Client: The target is a FAS1-like dehydratase domain-containing protein from Pseudomonadota. Its sequence, possibly one domain of the full protein: MSHEALLEKLRQRVGETRGPLVRMIEAGALIRFAAATGQTHPRYIDKSLGPVAAPTYVSTFCADAIADLIDLDLGLPMFLHSDDVAELGAPIVAGDEIRATARYVDAFAREGKRGTMLFQTAEMILVNQSDAHVATVRVSAVSF
The starting binder, a minibinder of 89 residues: MTRLRLPLEQFEYLSPVDFLFGEAYIGFKPSEDGKPELTVKVDKNSSEVVSLEEIENGKEFILTSESGKEYLVRAFIEDGSVVVEIKKL

Predicted complex (target, then binder):
Amino acid sequence: MSHEALLEKLRQRVGETRGPLVRMIEAGALIRFAAATGQTHPRYIDKSLGPVAAPTYVSTFCADAIADLIDLDLGLPMFLHSDDVAELGAPIVAGDEIRATARYVDAFAREGKRGTMLFQTAEMILVNQSDAHVATVRVSAVSF
Amino acid sequence: MTRLRLPLEQFEYLSPVDFLFGEAYIGFKPSEDGKPELTVKVDKNSSEVVSLEEIENGKEFILTSESGKEYLVRAFIEDGSVVVEIKKL
């Protein structure tokens, strides 16, 4: 399939969504994640203080909400991550209800040193029970 | 372009943590004085440490990887958040 035909196929996917993935946030889960990722500050590990999630905890949503939106196998020899965005807002706190939605945002082509490169972008947005913005994560990938 | 936005309040209390963005790392840890610092690394031997004071004034620099790739890094405050941007040149 030509790059033009692949691009047209990918562009038809713009607007595809996943979710909502709804997760009730438990203190134990936050503490275990913080410990596993080496956090030592009491804000993340002391149960008596009402722990908040370490900022990287948002990545635990990505596997469930973003990973299957981007097509990893376009029949091209190379696949690489290109650009990433992580914009954090309200903290994740034990007791929160977090709703994650993801969307296929864009596909486009660029000419590079190795020929035509096809880009795919997906975006995940997290909000809490008060509809406050918790995070926006955007992942771009390139095939060529 | 890689972009990280972290509320300033969280930056001031953050334990050491690394965010991985493609070829780059954005790390946060307190200095010996307990003040927060930002580290941007594009490989083992190419990194820069940026203090909160430098971020508040706006800091821009170039890192060059071992393979010769150049990255423009900007770190600044926007709307109460620390913003770090990394652009491959």
Consultant: Every structure here is a computed model, and whether a change strengthens, weakens or preserves binding is likewise a computed judgement, not a measurement.

Client: Trial 1 is S15D, in a loop of the binder. Ser15 lies against the target's Gln39 and Tyr44, and its side chain hydrogen-bonds to the backbone of the target's His41. Does S15D improve predicted binding, or is it a liability?
Consultant: It is predicted to improve binding, so Asp15 joins the reference. The new side chain hydrogen-bonds to the backbone of both Thr40 and His41 and still rests on Gln39, though it gives up Tyr44. The likely reason is that a charged, strongly polar group suits this exposed stretch of target backbone better than a hydroxyl does.

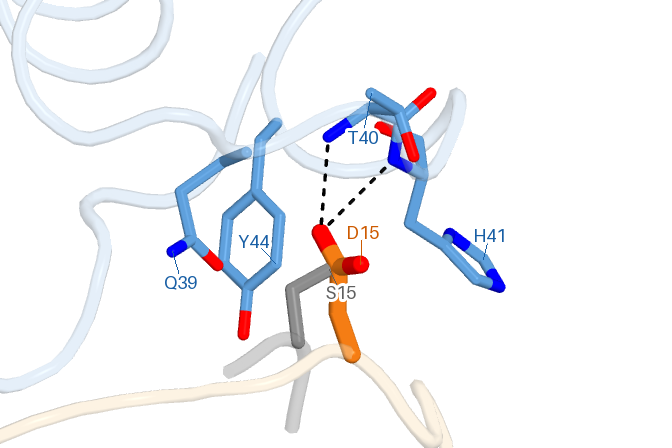
Close-up of S15D, with the old side chain gray, the new one orange and target residues Gln39, Thr40, His41 and Tyr44 blue. In every panel, a dashed line is a polar contact in that particular model; the text counts only contacts that most of the models share.

Client: Trial 2 is D15L, at the same loop position. Asp15 now holds the backbone of Thr40 and His41 and touches Gln39. Which direction does the predicted affinity for the target move?
Consultant: Downward, so Asp15 stays in the reference. Leu15 makes no lasting contact with the target. Elsewhere, the binder's Leu6 picks up the target's Leu88, which doesn't make up for the loss in the prediction. Leucine is similar in size to aspartate but has no polar group to offer, which probably explains why the hydrogen bonds vanish.

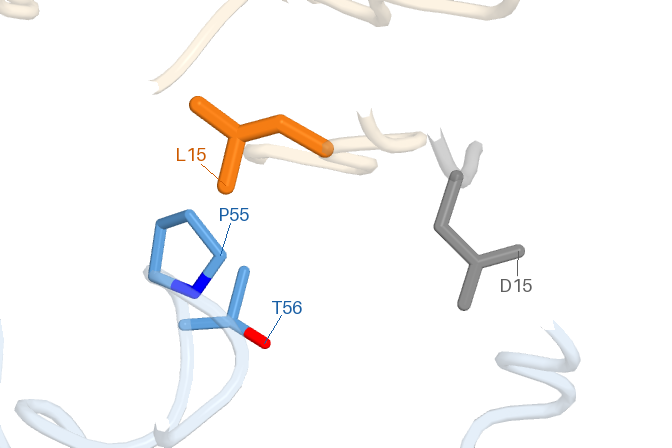
Close-up of D15L, with the old binder laid onto the new pose and target residues Pro55 and Thr56 drawn.

Client: Trial 3 is P7T, on the binder's first strand. Pro7 sits against Leu88 and Gly89, at the end of a target strand and the start of the loop after it. Is predicted binding expected to rise?
Consultant: No, it is predicted to fall sharply, and the reference keeps Pro7. Thr7 only grazes Leu88 and Gly89. Next door, Leu6 leaves the target's Pro55 for Leu88, while Asp15 gains contact with Thr40. One plausible reason is that threonine puts a polar hydroxyl where proline offers a purely nonpolar surface to Leu88.

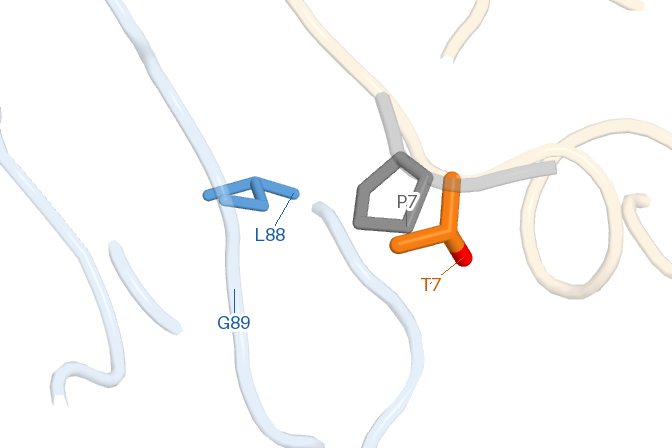
Close-up of P7T, with target residues Leu88 and Gly89 drawn.

Client: Trial 4 is D18E, on the binder's second strand. Asp18 makes only a glancing contact with the target's Thr56. Had the designers chosen D18E, would the binder be expected to hold the target more firmly?
Consultant: About as firmly as before, by the prediction, so the reference stays unchanged. Glu18 has the same slight contact with Thr56, and Asp15 gains one with Thr40. The result fits a position at the margin of the interface, where one acidic side chain replaces another and the charge is preserved.

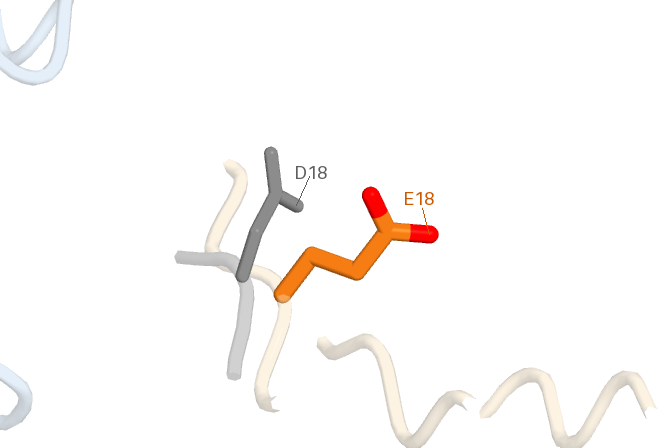
Close-up of D18E, where no target residue is close enough to be drawn.

Client: Trial 5 is V17P, also on the second strand. Val17 lightly touches the target's Gln39, Pro55 and Thr56. Does the change improve predicted binding, or is it a liability?
Consultant: It's a serious liability in the prediction, and Val17 stays. Pro17 has no steady contact with the target. The effects spread too: Leu4 loses Ala86, and Asp15 loses both Gln39 and its hydrogen bond to the backbone of Thr40, while Leu6 gains Leu88. Proline is nonpolar like valine, so polarity isn't the problem. More likely its rigid ring, which can't donate a backbone hydrogen bond, disturbs the strand.

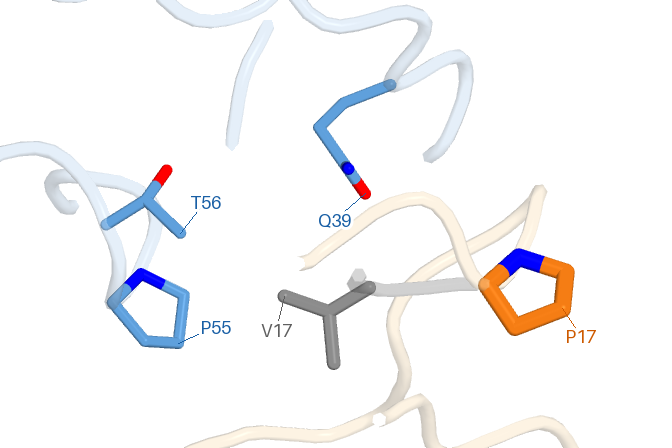
Close-up of V17P, with target residues Gln39, Pro55 and Thr56 drawn.

Client: Trial 6 is Y13N, on the binder's first helix. Tyr13 rests against three target residues: His41 in a loop, and Arg43 and Tyr44 in a helix. Which way does the predicted affinity go?
Consultant: Downward, so Tyr13 remains. Asn13 keeps only a hydrogen bond from its own backbone to Arg43, and the broad side-chain contact is gone. Asp15 also loses Gln39, although Leu6 gains Leu88. Asparagine is much smaller and has no aromatic ring, so it probably can't cover the same three residues.

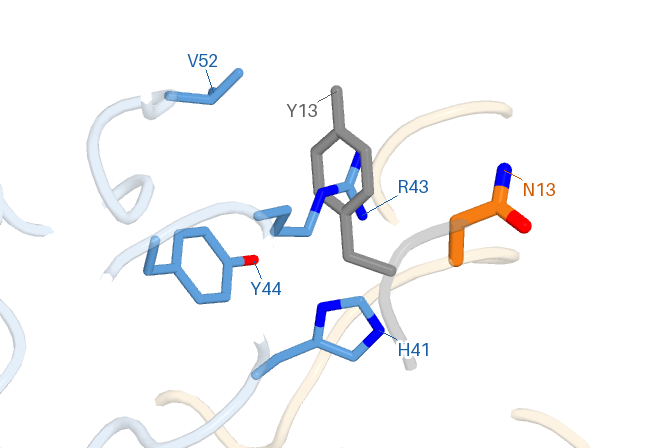
Close-up of Y13N, with target residues His41, Arg43, Tyr44 and Val52 drawn.

Client: Trial 7 is V17R, returning to the second strand. Val17 still has its light contacts with Gln39, Pro55 and Thr56. Is binding predicted to rise with arginine there?
Consultant: No, it is predicted to fall, and Val17 stays in the reference. Arg17 reaches a different patch, brushing Thr37, Gly38 and Gln39, and loses Pro55 and Thr56. A long, charged side chain is probably a poor replacement for a compact nonpolar one beside Pro55.

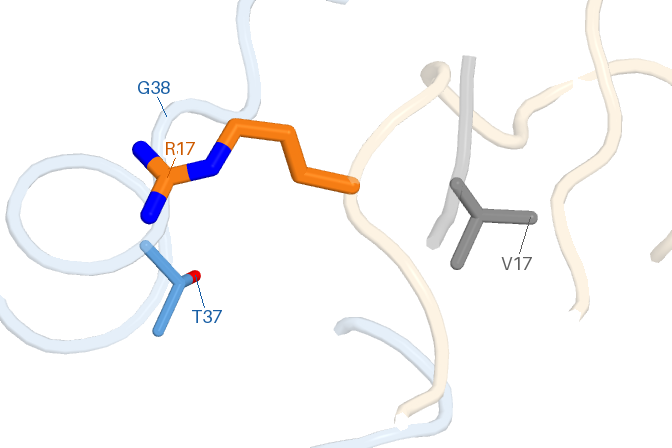
Close-up of V17R, with the old binder laid onto the new pose and target residues Thr37 and Gly38 drawn.

Client: Trial 8 is L6F, on the first strand. Leu6 nestles against Pro55, in a target helix. Had the designers chosen phenylalanine, would the binder be expected to hold on more firmly?
Consultant: Much less firmly, according to the prediction, so Leu6 is kept. Phe6 contacts Leu88 instead of Pro55. Both side chains are nonpolar, so size is the likelier issue: the bulkier aromatic ring doesn't seem to fit where leucine does.

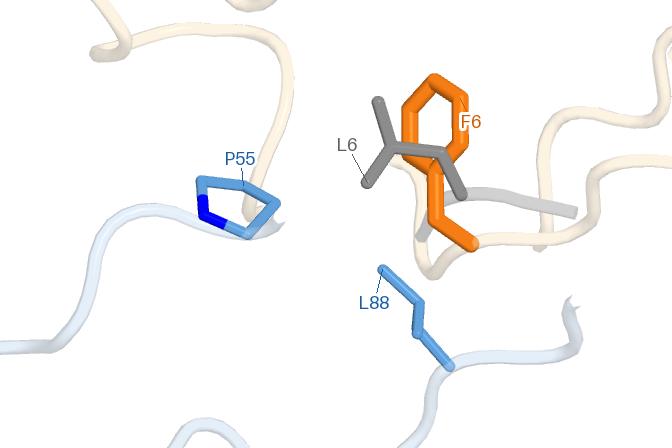
Close-up of L6F, with target residues Pro55 and Leu88 drawn.

Client: Trial 9 is Y13S, back on the first helix. Tyr13 still covers His41, Arg43 and Tyr44. Is serine an improvement in the prediction, or a liability?
Consultant: It's a predicted liability, and the reference holds. Ser13 has no steady contact with the target, and the whole binder settles into a shifted pose. Arg3 loses its salt bridge with Glu87, Leu6 loses Pro55 and Pro7 loses Leu88. In exchange, Leu4 and Leu6 reach Leu88, and Asp15 reaches Arg43. Serine is probably too small to fill the space left by tyrosine, but with so much moving, no single lost contact can be blamed.

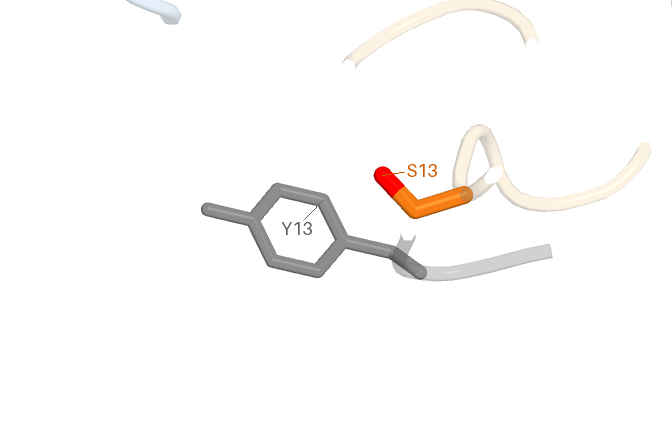
Close-up of Y13S, with the old binder laid onto the new pose and no target residue close enough to be drawn.

Client: Trial 10 is L4I, on the first strand. Leu4 sits on the target's Ala86, in the strand that runs alongside. Which direction does the predicted affinity move?
Consultant: Downward, so Leu4 stays. Ile4 merely skims Ala86, and the neighboring Arg3 loses its contact with Val85. The two side chains match in size and polarity, which leaves their different branching as the probable cause.

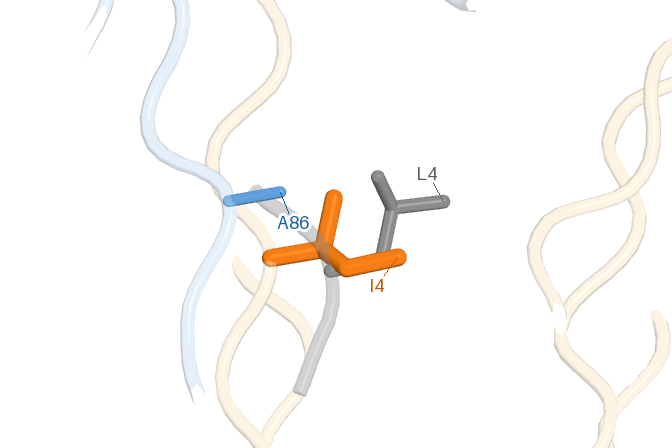
Close-up of L4I, with target residue Ala86 drawn.

Client: Trial 11 is L6R. Leu6 is still against Pro55. Does predicted binding rise with a charged residue in its place?
Consultant: No, it is predicted to fall steeply, and Leu6 remains. The model doesn't settle on a placement that can be trusted, so there are no new contacts to interpret. The likely reason is that a positive charge is badly suited to a spot where a nonpolar side chain meets proline.

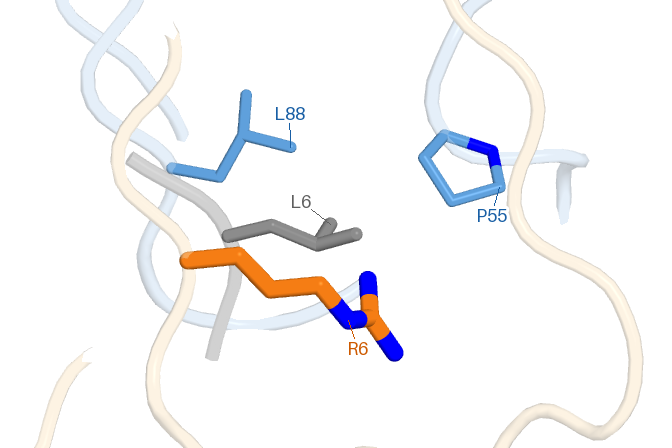
Close-up of L6R, with target residues Pro55 and Leu88 drawn.

Client: Trial 12 is G22S, in the loop after the second strand. Gly22 makes only marginal contact with the target's Asp84. Had the designers chosen serine, would the binder be expected to grip more firmly?
Consultant: Yes, more firmly, by the prediction, so Ser22 joins Asp15 in the reference. It now lies against His81, and its backbone hydrogen-bonds to Asp84. Glycine has no side chain, so the gain probably comes from having a small polar one at the edge of the interface.

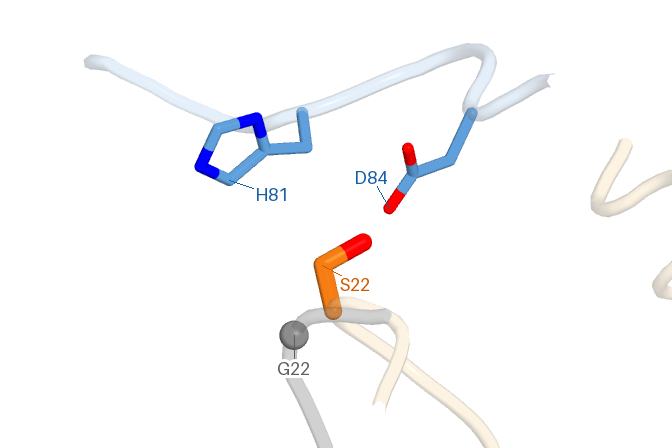
Close-up of G22S, with target residues His81 and Asp84 drawn.

Client: Trial 13 is Y13K, with Tyr13 again facing His41, Arg43 and Tyr44. Does lysine improve predicted binding, or is it a liability?
Consultant: It's a heavy liability in the prediction, and Tyr13 stays. Lys13 has only a faint contact with Arg43. Leu6 loses Pro55 and Asp15 loses Gln39, while Val17 gains Gln39. Like asparagine and serine, lysine lacks the aromatic ring. It also brings a positive charge close to the target's positively charged Arg43, which may explain the larger drop.

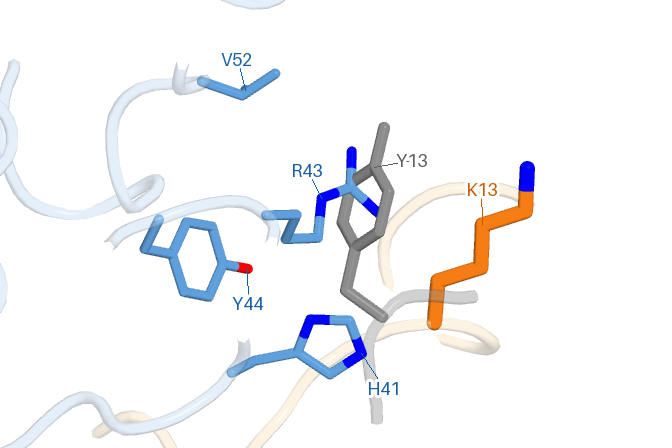
Close-up of Y13K, with target residues His41, Arg43, Tyr44 and Val52 drawn.

Client: Trial 14 is R5A, on the first strand. Arg5 pairs backbone to backbone with Ala86 and Leu88, and its side chain lies along Glu87. Which way does the predicted affinity go once that side chain is cut back?
Consultant: Nowhere; it is predicted to stay put, and the reference keeps Arg5. Ala5 retains the backbone pairing with Ala86 and Leu88 and still touches Glu87. That suggests the backbone does most of the work here, with the long charged side chain adding little.

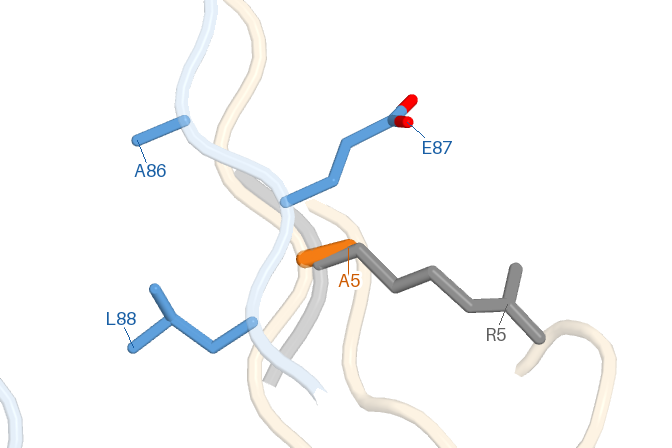
Close-up of R5A, with target residues Ala86, Glu87 and Leu88 drawn.

Client: Trial 15 is L4I once more, this time on a reference that includes Ser22. Leu4 still sits on Ala86. Is binding predicted to rise now?
Consultant: No, it is again predicted to fall, and Leu4 stays. This time Ile4 keeps its contact with Ala86, so that contact can't account for the result. The losses are elsewhere: Met1 no longer pairs through its backbone with Ser82, and Phe19 leaves Leu88. Branching remains the likeliest difference, though how it causes these losses is unclear.

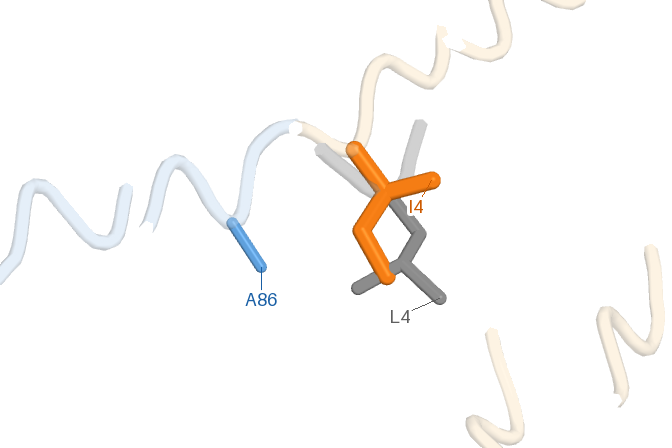
Close-up of L4I on the newer reference, with target residue Ala86 drawn.

Client: Trial 16 is F19W, on the second strand. Phe19 fits among Pro55, Thr56 and Leu88. Had the designers chosen tryptophan, would the binder be expected to hold the target more firmly?
Consultant: Less firmly, by the prediction, so Phe19 is kept. Trp19 still meets Pro55 and Thr56 but trades Leu88 for Val58. Leu14 gains Pro55, which doesn't rescue the design. Both residues are aromatic, so the larger size of tryptophan is the probable drawback.

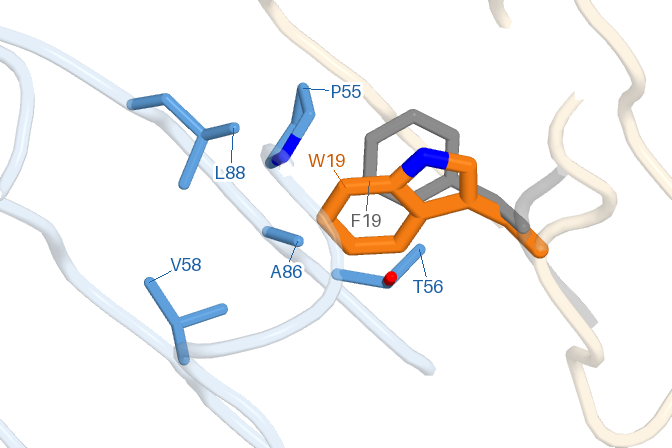
Close-up of F19W, with target residues Pro55, Thr56, Val58, Ala86 and Leu88 drawn.

Client: Trial 17 is P16N, in the loop beside Asp15. Pro16 hydrogen-bonds through its backbone to the target's Gln39. Does asparagine improve predicted binding, or is it a liability?
Consultant: It is predicted to improve binding, and Asn16 enters the reference. Its own contact is unchanged, the same backbone hydrogen bond to Gln39. The visible gains are nearby, where Tyr13 reaches Val52 and Leu14 reaches Pro55. Asparagine lacks proline's rigid ring, so the loop may adjust more easily, but the contacts don't prove it.

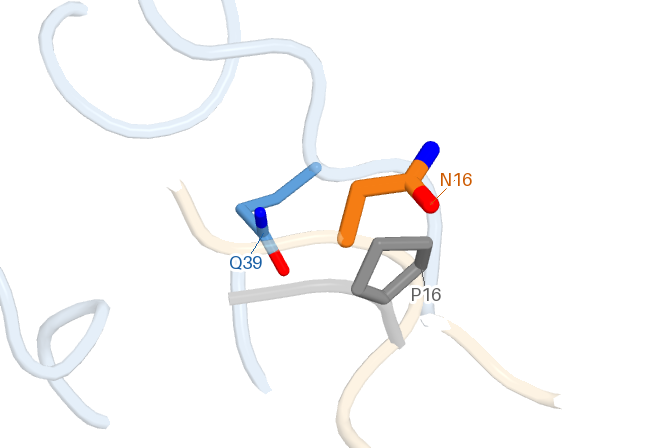
Close-up of P16N, with target residue Gln39 drawn.

Client: Which design is the overall best, and how does it compare with the start?
Consultant: It is the reference after trial 17, which carries S15D/P16N/G22S and is predicted to bind far better than the starting design. Its sequence: MTRLRLPLEQFEYLDNVDFLFSEAYIGFKPSEDGKPELTVKVDKNSSEVVSLEEIENGKEFILTSESGKEYLVRAFIEDGSVVVEIKKL

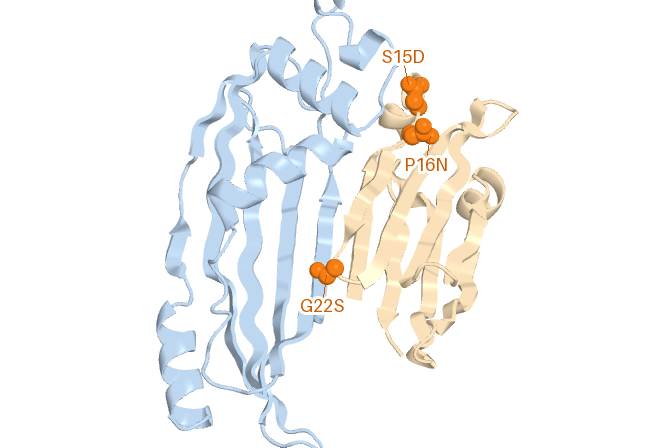
The whole final complex, with the target pale blue, the binder pale orange and the side chains that differ from the start shown as orange spheres.

Client: What does this target want from a binder, then?
Consultant: The predictions favor a first strand that pairs with the target strand from Ser82 to Leu88. Met1, Arg3 and Arg5 do this through their backbones. Position 5 tolerates alanine, so its side chain seems dispensable. Arg3 also forms a salt bridge with Glu87, but no trial changes it directly. Position 4 favors leucine over isoleucine.

Around Pro55, Thr56 and Leu88, the predictions favor nonpolar side chains of the right size: leucine at 6, proline at 7, valine at 17 and phenylalanine at 19. Being nonpolar isn't enough, since phenylalanine at 6, proline at 17 and tryptophan at 19 all do worse. Arginine is also unfavorable at 6 and 17.

Near His41, Arg43 and Tyr44, position 13 calls for tyrosine. Small polar replacements lose its coverage, and lysine fares worse still.

The loops want polar groups. Aspartate at 15 can bond to the backbone of Thr40 and His41, where leucine can't. Asparagine is favored over proline at 16, for reasons that remain uncertain, and serine over glycine at 22, near His81 and Asp84. Position 18 accepts either acidic residue.

What to avoid, then, is charge or excess bulk in the nonpolar patch, a small or positively charged residue at 13, and a nonpolar one at 15. A new contact is no guarantee either: Leu6 gains Leu88 in several trials that are predicted to weaken binding.